The target was a DUF5069 domain-containing protein from Verrucomicrobiota, possibly a single domain of the full protein. Its site combined a hydrophobic patch on a helix with neighbouring loops and helices rich in charged side chains.

Target sequence: MIPLISSGTAGPLGVLHLPRLWLKTLLSAVDQLPPGYKDIRVGFDFMVLEGLKIDPDAARSFIVNERPSYLGFEAWIKAQPGVDLTPANIAEVNAVVTTREKSDRARAEILATIGLPDDGTIKDSILLNALDDWHAVHAELTS

Starting sequence of the 65-residue minibinder: MRLPEDMTPEERERAEEAAQELFREEIRLIRAARRRGLNELADEGEEVANALEDIADLLAGGRPD

Computed backbone of the complex, before any changes:
């Protein structure tokens, strides 16, 4: 199943990417995540959890073992010792998500897959991840 | 950045894990630098983190976040 939640989406906690992180990890826990998606210890998953001062292995274990709803996952985050949910820190974490660009190699590979030219107009990781997901969903539904 | 095609699956997995560990450490360093107002150092660190992520992706074949 393609994880069709954008990294630009936040839940009630206001943390971008957190819903996508939860969905990917839950899909992985039930063996329904397609191959090639980054592990919770790297990419945006790691950057967001590290920014909140959440241990990525603890977050994975919680989702795998408890299979929480999204709101159940947010409740678990709020309960973590040492978590930083101050408005200033959440704004900093969200800025990491909104400003991250893919490398030239990763961008070129995605744009080639989806059939767009690499002319420098699409570089942000949020949009490139979404375009890659939409391409995969369309291929799956029309094959 | 060329990876020897004679790497065993086990060697490739260990190299991927090492690149991912270095990526995680670089992200922590970038955050520490930004908290101290060292934004030029943090920007340089972002380039290093991107390179480490690319190495891990090439070893694993992973692409989407």
């Amino acid at each position: 199943m393609i994880p069709l939640i954008s990294s630009g989406t936040a839940g009630p906690l206001g943390v971008l990417h957190l819903p996508r992180l939860w969905l990917k990890t839950l899909l992985s826990a039930v063996d329904q995540l397609p191959p090639g998606y980054k592990d919770i210890r790297v990419g945006f998953d790691f950057m967001v959890l590290e920014g909140l001062k959440i241990d990525p292995d603890a977050a994975r274990s919680f989702i795998v073992n408890e299979r929480p709803s999204y709101l159940g996952f947010e409740a678990w985050i709020k309960a973590q010792p040492g978590v930083d949910l101050t408005p200033a820190n959440i704004a900093e974490v969200n800025a990491v998500v909104t400003t991250r660009e893919k490398s030239d190699r990763a961008r070129a590979e995605i744009l080639a897959t989806i059939g767009l030219p690499d002319d420098g107009t699409i570089k942000d990781s949020i949009l490139l991840n979404a375009l890659d997901d939409w391409h995969a969903v369309h291929a799956e539904l029309t094959s | 950045m060329r990876l020897p095609e004679d790497m065993t699956p086990e060697e490739r997995e260990r190299a991927e894990e090492a690149a991912q560990e270095l990526f995680r450490e670089e992200i922590r360093l970038i955050r520490a630098a930004r908290r101290r107002g060292l934004n030029e150092l943090a920007d340089e660190g972002e380039e290093v983190a991107n390179a480490l992520e690319d190495i891990a992706d090439l070893l694993a074949g992973g692409r989407p976040d």

The binder's first helix lay across target V42, F46 and M47, its second faced target K38, R100 and R105, and its C-terminal loop ran along target G36 to K38. All structures and effects on binding described here came from computation, not experiment. Each round made substitutions in the parent sequence, meaning the best design so far, and was judged against it.

## Round 1: R63K/D65E

Binder R63 formed salt bridges with target E109 and D132, while D65 paired with target K38 and K102. With both substituted, the design ranked about the same and was not kept. Neither new residue held a steady contact, despite retaining its charge, which suggested that these terminal salt bridges were dispensable.

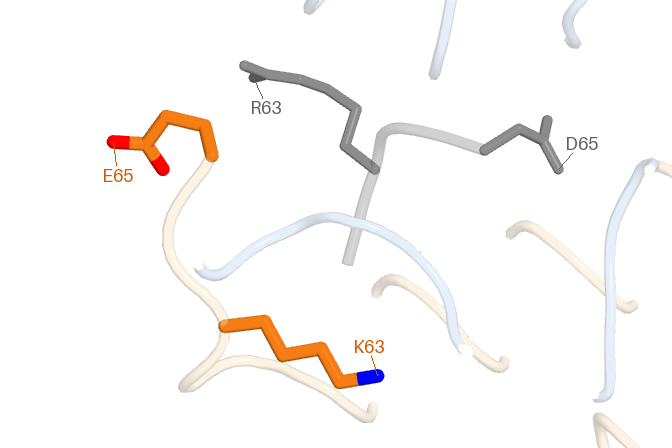
R63K/D65E with the old binder laid onto the new pose, old side chains in gray and new in orange; target residues, blue in close-ups, were too distant to draw. These views use one predicted model apiece and draw its polar contacts as dashes; the text counts only contacts that most of the models share.

## Round 2: D57N/P64Q

Binder D57 paired with target K38, and P64 rested against target G36 and Y37. The change was predicted to be harmless, and the parent sequence stayed. N57 still touched K38, while Q64 hydrogen-bonded to target D132 and D133. The new bonds may have offset the lost salt bridge, or neither may have mattered much.

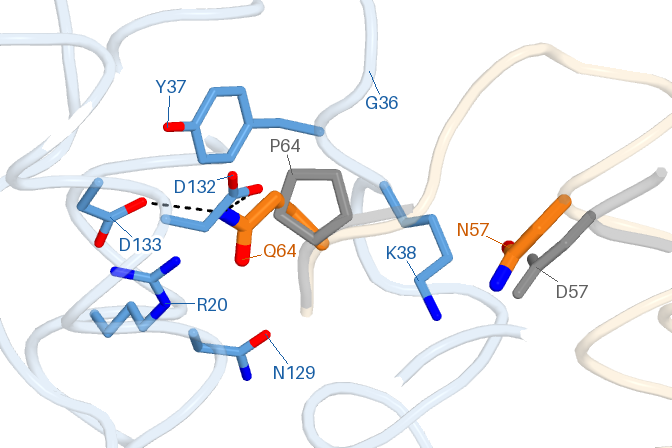
D57N/P64Q with target R20, G36, Y37, K38, N129, D132 and D133.

## Round 3: Q20N/D54E

Binder Q20 lay against target V42, and D54 engaged target S103 and R105. The modelled interaction was essentially unchanged, so neither substitution was adopted. The shorter N20 still reached V42, and the longer E54 kept both the hydrogen bond and the salt bridge, probably because each retained its functional group.

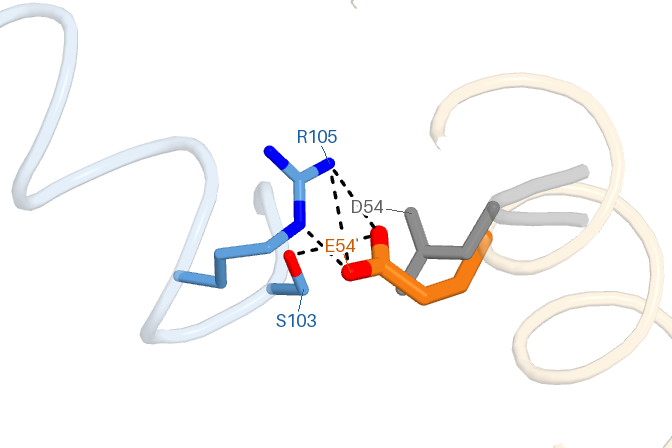
D54E beside target S103 and R105.

## Round 4: F23V/D54Q

The ring of binder F23 covered target V42, G43, F46 and M47, while D54 balanced the charge of target R105. This variant ranked far worse and was discarded. It could not be placed reliably on the target. Valine likely covered too little of the hydrophobic patch, although removing the acid at position 54 may have contributed.

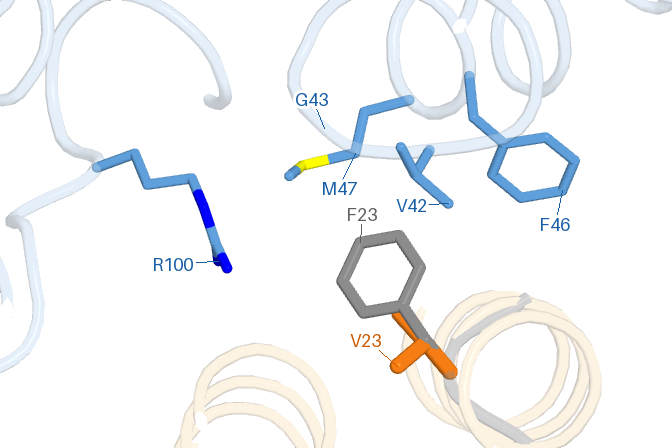
F23V laid onto the earlier pose, with target V42, G43, F46, M47 and R100.

## Round 5: E17P/E46D

Binder E17 had no lasting contact with the target, whereas E46 formed a salt bridge with target R100. Predicted binding stayed level, and the parent sequence was retained. P17 made no steady contact either, and the shorter D46 only grazed R100, so that salt bridge seemed to add little.

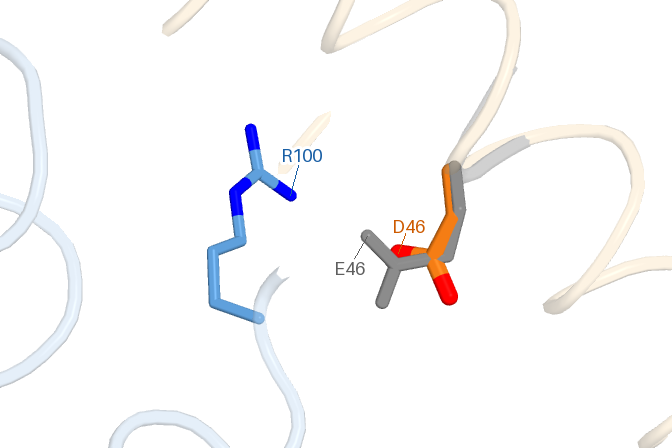
E46D with target R100.

## Round 6: F23R/I27R

Binder F23 and I27, one helical turn apart, both pressed against target F46 and M47. The double arginine variant was expected to be a weaker binder and was dropped. It adopted a different pose in which neither arginine steadily touched the target. Burying charges against a nonpolar patch costs them their hydration, a plausible reason for the move.

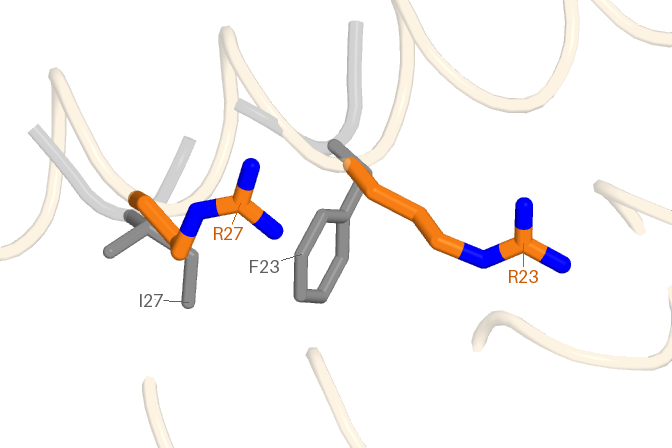
F23R/I27R with the old binder laid onto the new pose and no target residue near enough to draw.

## Round 7: I27F/D57S

Binder I27 sat on target F46 and M47, and D57 paired with target K38. The variant ranked alongside the parent sequence without replacing it. Its pose changed, however, leaving F27 and S57 without stable partners. The contacts did not explain the tie, which was no evidence that phenylalanine fitted the original arrangement.

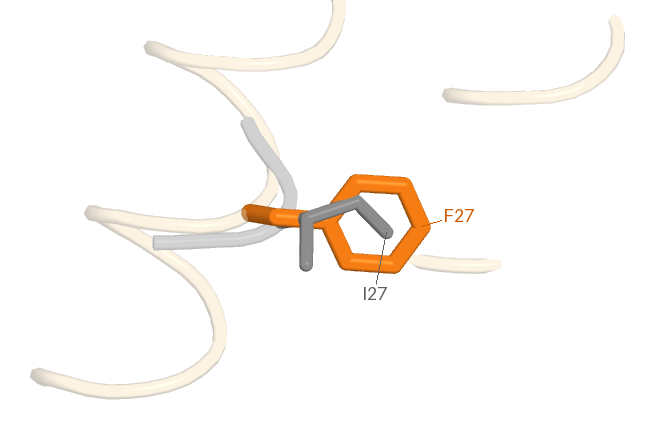
I27F with the old binder superimposed on the new pose and no target residue within drawing range.

## Round 8: R24V/E53D

Binder R24 lay against target F46 and hydrogen-bonded to the backbone of target R41, while E53 bridged target K38 and R100. Together the substitutions were predicted to be harmful and were rejected. No dependable pose emerged. Valine cannot make the side-chain hydrogen bond, and aspartate may have been too short to serve both basic partners; either could have been responsible.

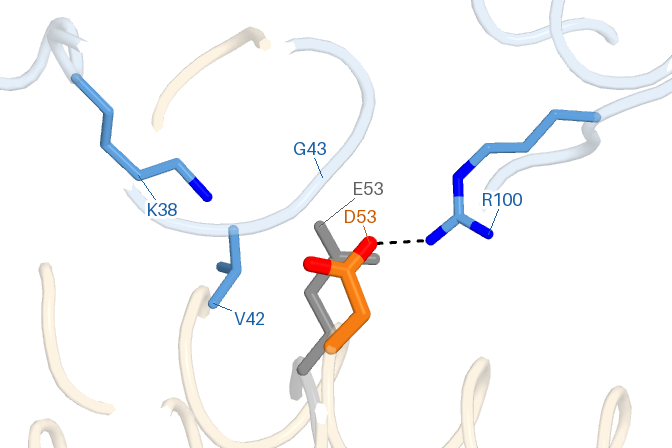
E53D with target K38, V42, G43 and R100.

## Round 9: R24E/R63E

Binder R24 sat near the like charge of target R41, and R63 paired with target E109 and D132. Reversing both charges left the modelled interaction about as strong, and the parent sequence stood. E24 now formed a salt bridge with R41 and still touched target F46. E63 found target R105 but lay close to the acidic E109, so gains and losses may have cancelled.

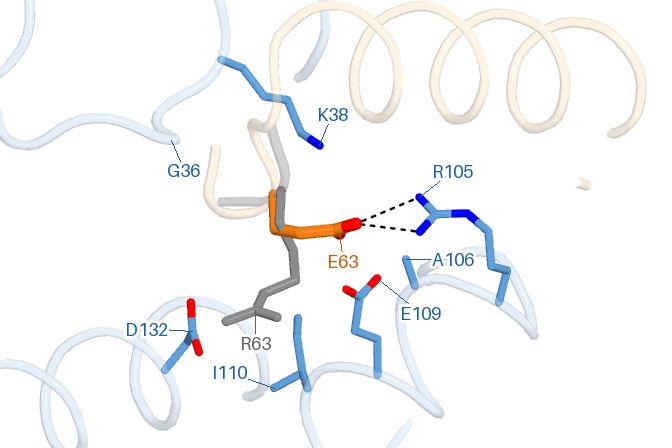
R63E among target G36, K38, R105, E109, I110 and D132.

## Round 10: D54R/R63Y

Binder D54 interacted with target S103 and R105, and R63 stretched over target E109 and I110. The resulting design was predicted to bind far worse and was set aside. Its placement was too uncertain to assign contacts. Repulsion between the new R54 and target R105 was a reasonable explanation, but the tyrosine's share could not be separated.

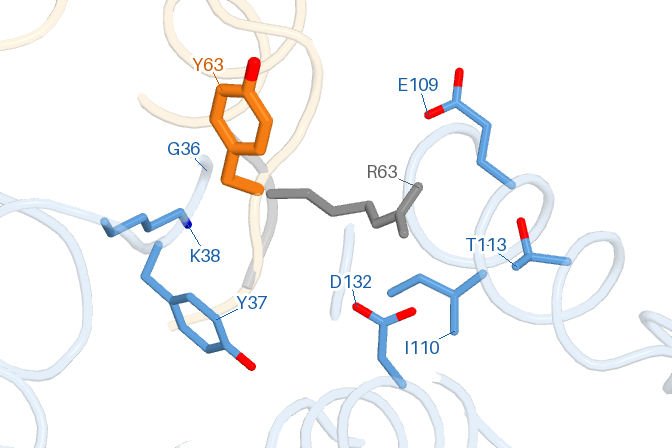
R63Y with target G36, Y37, K38, E109, I110, T113 and D132.

## Round 11: E53R/P64E

Binder E53 paired with target K38 and R100, while P64 shared a backbone hydrogen bond with K38. The modelled interaction got weaker, and the pair was not carried forward. R53 placed a positive charge near R100, and E64 made a backbone hydrogen bond to target K102 instead. Alongside round 8, this hinted that position 53 preferred glutamate, though neither round changed it alone.

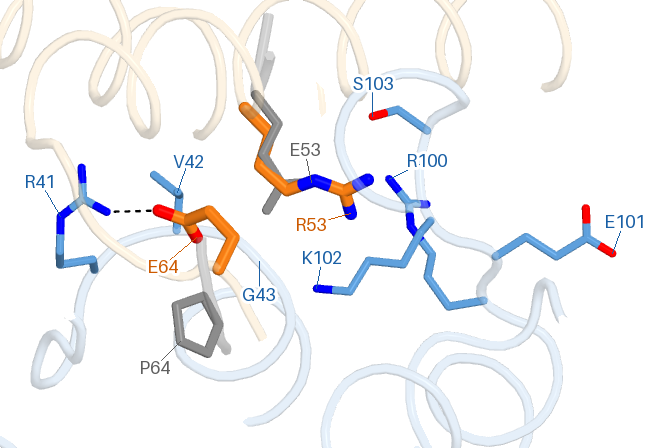
E53R/P64E with target R41 to G43 and R100 to S103.

## Round 12: Q20R/R63Y

Binder Q20 touched target V42, and R63 contacted target G36, E109, I110 and D132. This combination ranked worse, leaving the parent sequence in place. The new arginine kept V42 but approached the positive target R41, and binder R24 lost its hydrogen bond there. Y63 merely brushed target G36 and K38. Charge repulsion, a poorly seated ring, or both may have caused the decline.

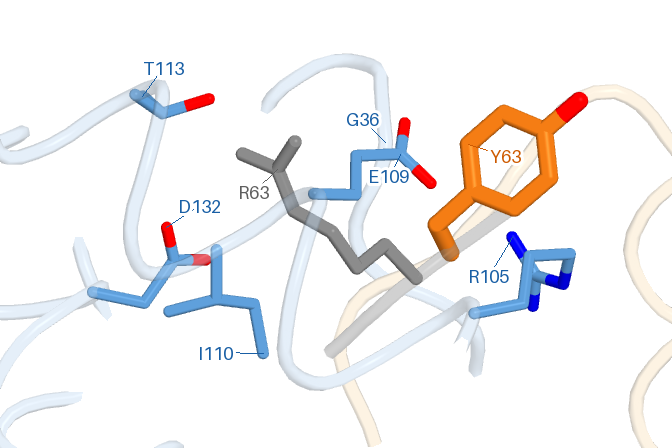
R63Y with target G36, R105, E109, I110, T113 and D132.

## Round 13: D54P/R63L

Binder D54 and R63 each made salt bridges, the former with target R105 and the latter with target E109 and D132. The variant was expected to bind about equally well and was not adopted. It settled into another pose, with neither new residue in steady contact. Proline can distort a helix, which might explain the shift, but the unchanged ranking remained unexplained.

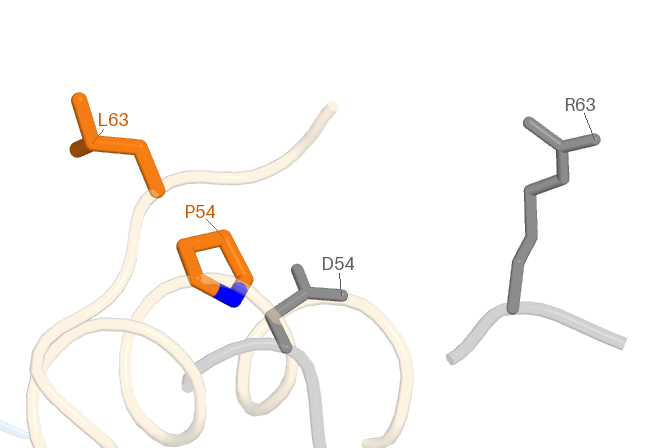
D54P/R63L with the old binder laid onto the new pose and no target residue close enough to show.

## Round 14: F23V/I27K

Binder F23 and I27 together covered the patch around target F46 and M47. Substituting them was predicted to be harmful, so the originals stayed. The variant had no trustworthy pose. As in rounds 4 and 6, the likely lesson was that small or charged side chains were poor partners for this hydrophobic surface.

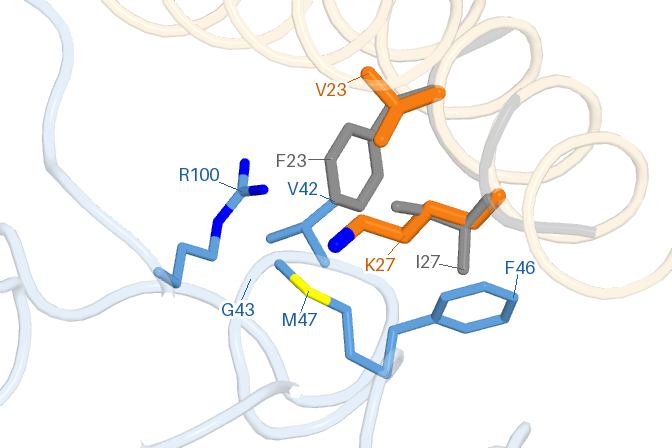
F23V/I27K laid onto the earlier pose, with target V42, G43, F46, M47 and R100.

## Round 15: L58Y/D65Q

Binder L58 leaned on target R105, and D65 formed salt bridges with target K38 and K102. The ranking hardly moved, and the parent sequence was kept. Y58 had no steady partner, while Q65 gave up the salt bridges but hydrogen-bonded to target K24 and N129. A charged side chain at the last position appeared unnecessary.

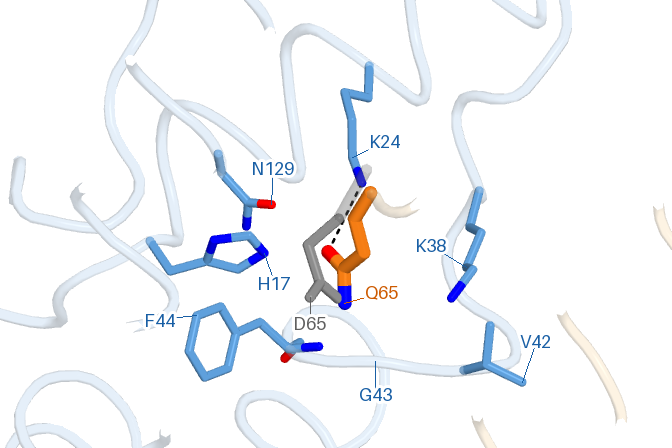
D65Q with target H17, K24, K38, V42, G43, F44 and N129.

## Round 16: G62V/R63I

Binder G62 scarcely reached target G36, while R63 lay on target E109 and I110 and made its two salt bridges. This design was predicted to bind better and became the parent sequence. V62 nestled against target G36, Y37 and K38. I63 lost the salt bridges but kept the packing and the backbone hydrogen bond to G36. Added nonpolar contact at position 62 was a plausible source of the gain, and two β-branched residues may also have stiffened the loop, but neither substitution was tested alone.

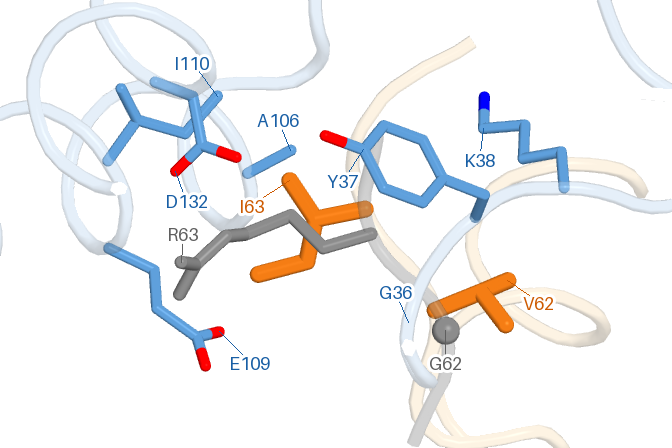
G62V/R63I with target G36, Y37, K38, A106, E109, I110 and D132.

## Round 17: F23W/P64Q

In the new parent sequence, F23 touched target V42, F46 and M47, and P64 lay along target G36 to K38. The modelled interaction got stronger, and both substitutions were carried forward. W23 covered the same patch plus target G43. Q64 added hydrogen bonds to target D132, D133 and the backbone of N129. The larger ring probably buried more surface, while the amide supplied hydrogen-bond donors that proline lacks. P64Q had brought no gain in round 2, but its partner substitution and background differed there, so tryptophan could not take sole credit.

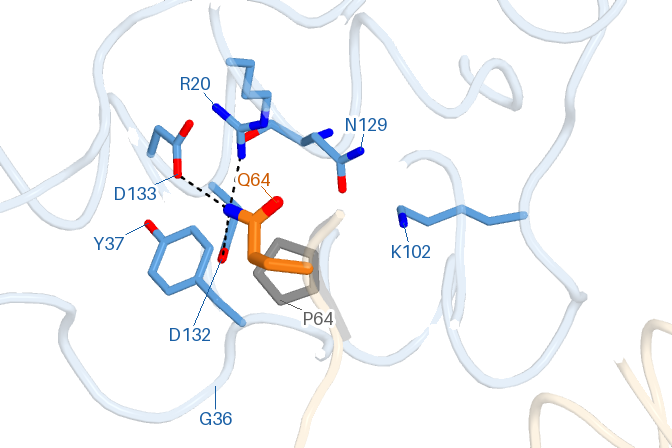
P64Q with target R20, G36, Y37, K102, N129, D132 and D133.

## Round 18: R31Y/E46A

Binder R31 now hydrogen-bonded to the backbone of target E50, and E46 paired with target R100. The variant was expected to be a stronger binder and replaced the parent sequence. Y31 fitted against target M47, E50, G51 and V96 and hydrogen-bonded to the M47 backbone, while binder R35 gained a bond to the G51 backbone. A46 had no lasting contact. Tyrosine seemed to extend the hydrophobic interface, although alanine might also have helped by favoring the helix.

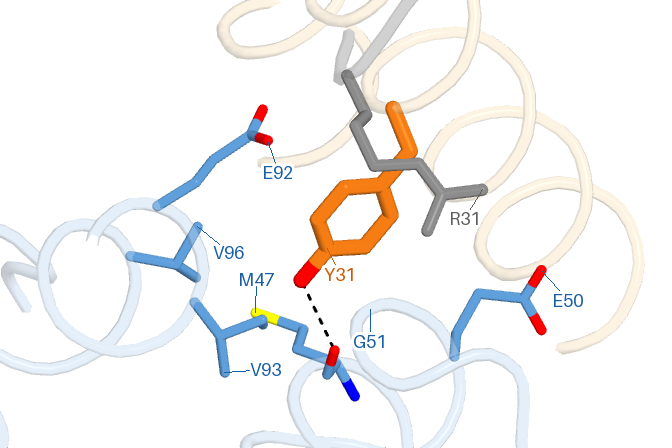
R31Y with target M47, E50, G51, E92, V93 and V96.

## The final design and its lessons

The best design came from round 18 and carried F23W/R31Y/E46A/G62V/R63I/P64Q. It ranked far better than the starting design, and its interface was predicted with confidence.

Final sequence: MRLPEDMTPEERERAEEAAQELWREEIRLIYAARRRGLNELADEGAEVANALEDIADLLAGVIQD

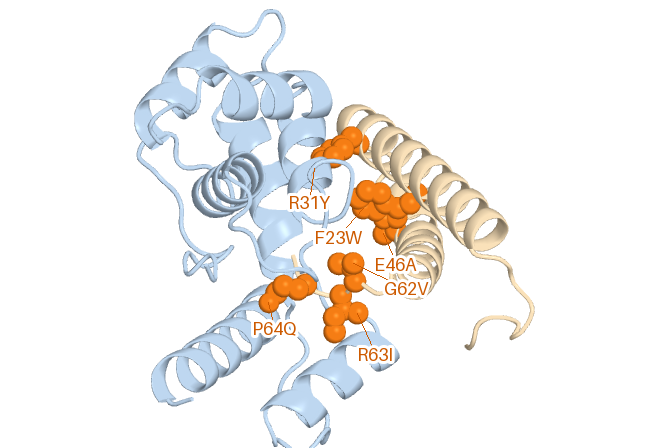
The final complex, with the target in pale blue, the binder in pale orange and side chains that differ from the start as orange spheres.

On the binder's first helix, the predictions favored a broad hydrophobic face over target V42, F46, M47 and V96: a large aromatic at position 23, isoleucine at 27 and tyrosine at 31, offering both a ring and a hydrogen bond. Every variant without an aromatic at 23 ranked worse.

On the second helix, they favored acids facing target K38, R100 and R105, particularly glutamate at binder position 53 and either acid at 54. The acid at binder position 46 was expendable. In the binder's terminal loop, they favored branched nonpolar residues at 62 and 63 and glutamine at 64 reaching target D132 and D133, while 65 accepted other polar residues.

The choices to avoid, all inferred from paired substitutions, were small or charged residues on the hydrophobic patch, arginine at binder positions 20, 53 or 54 near the target's own positive charges, and tyrosine at 63.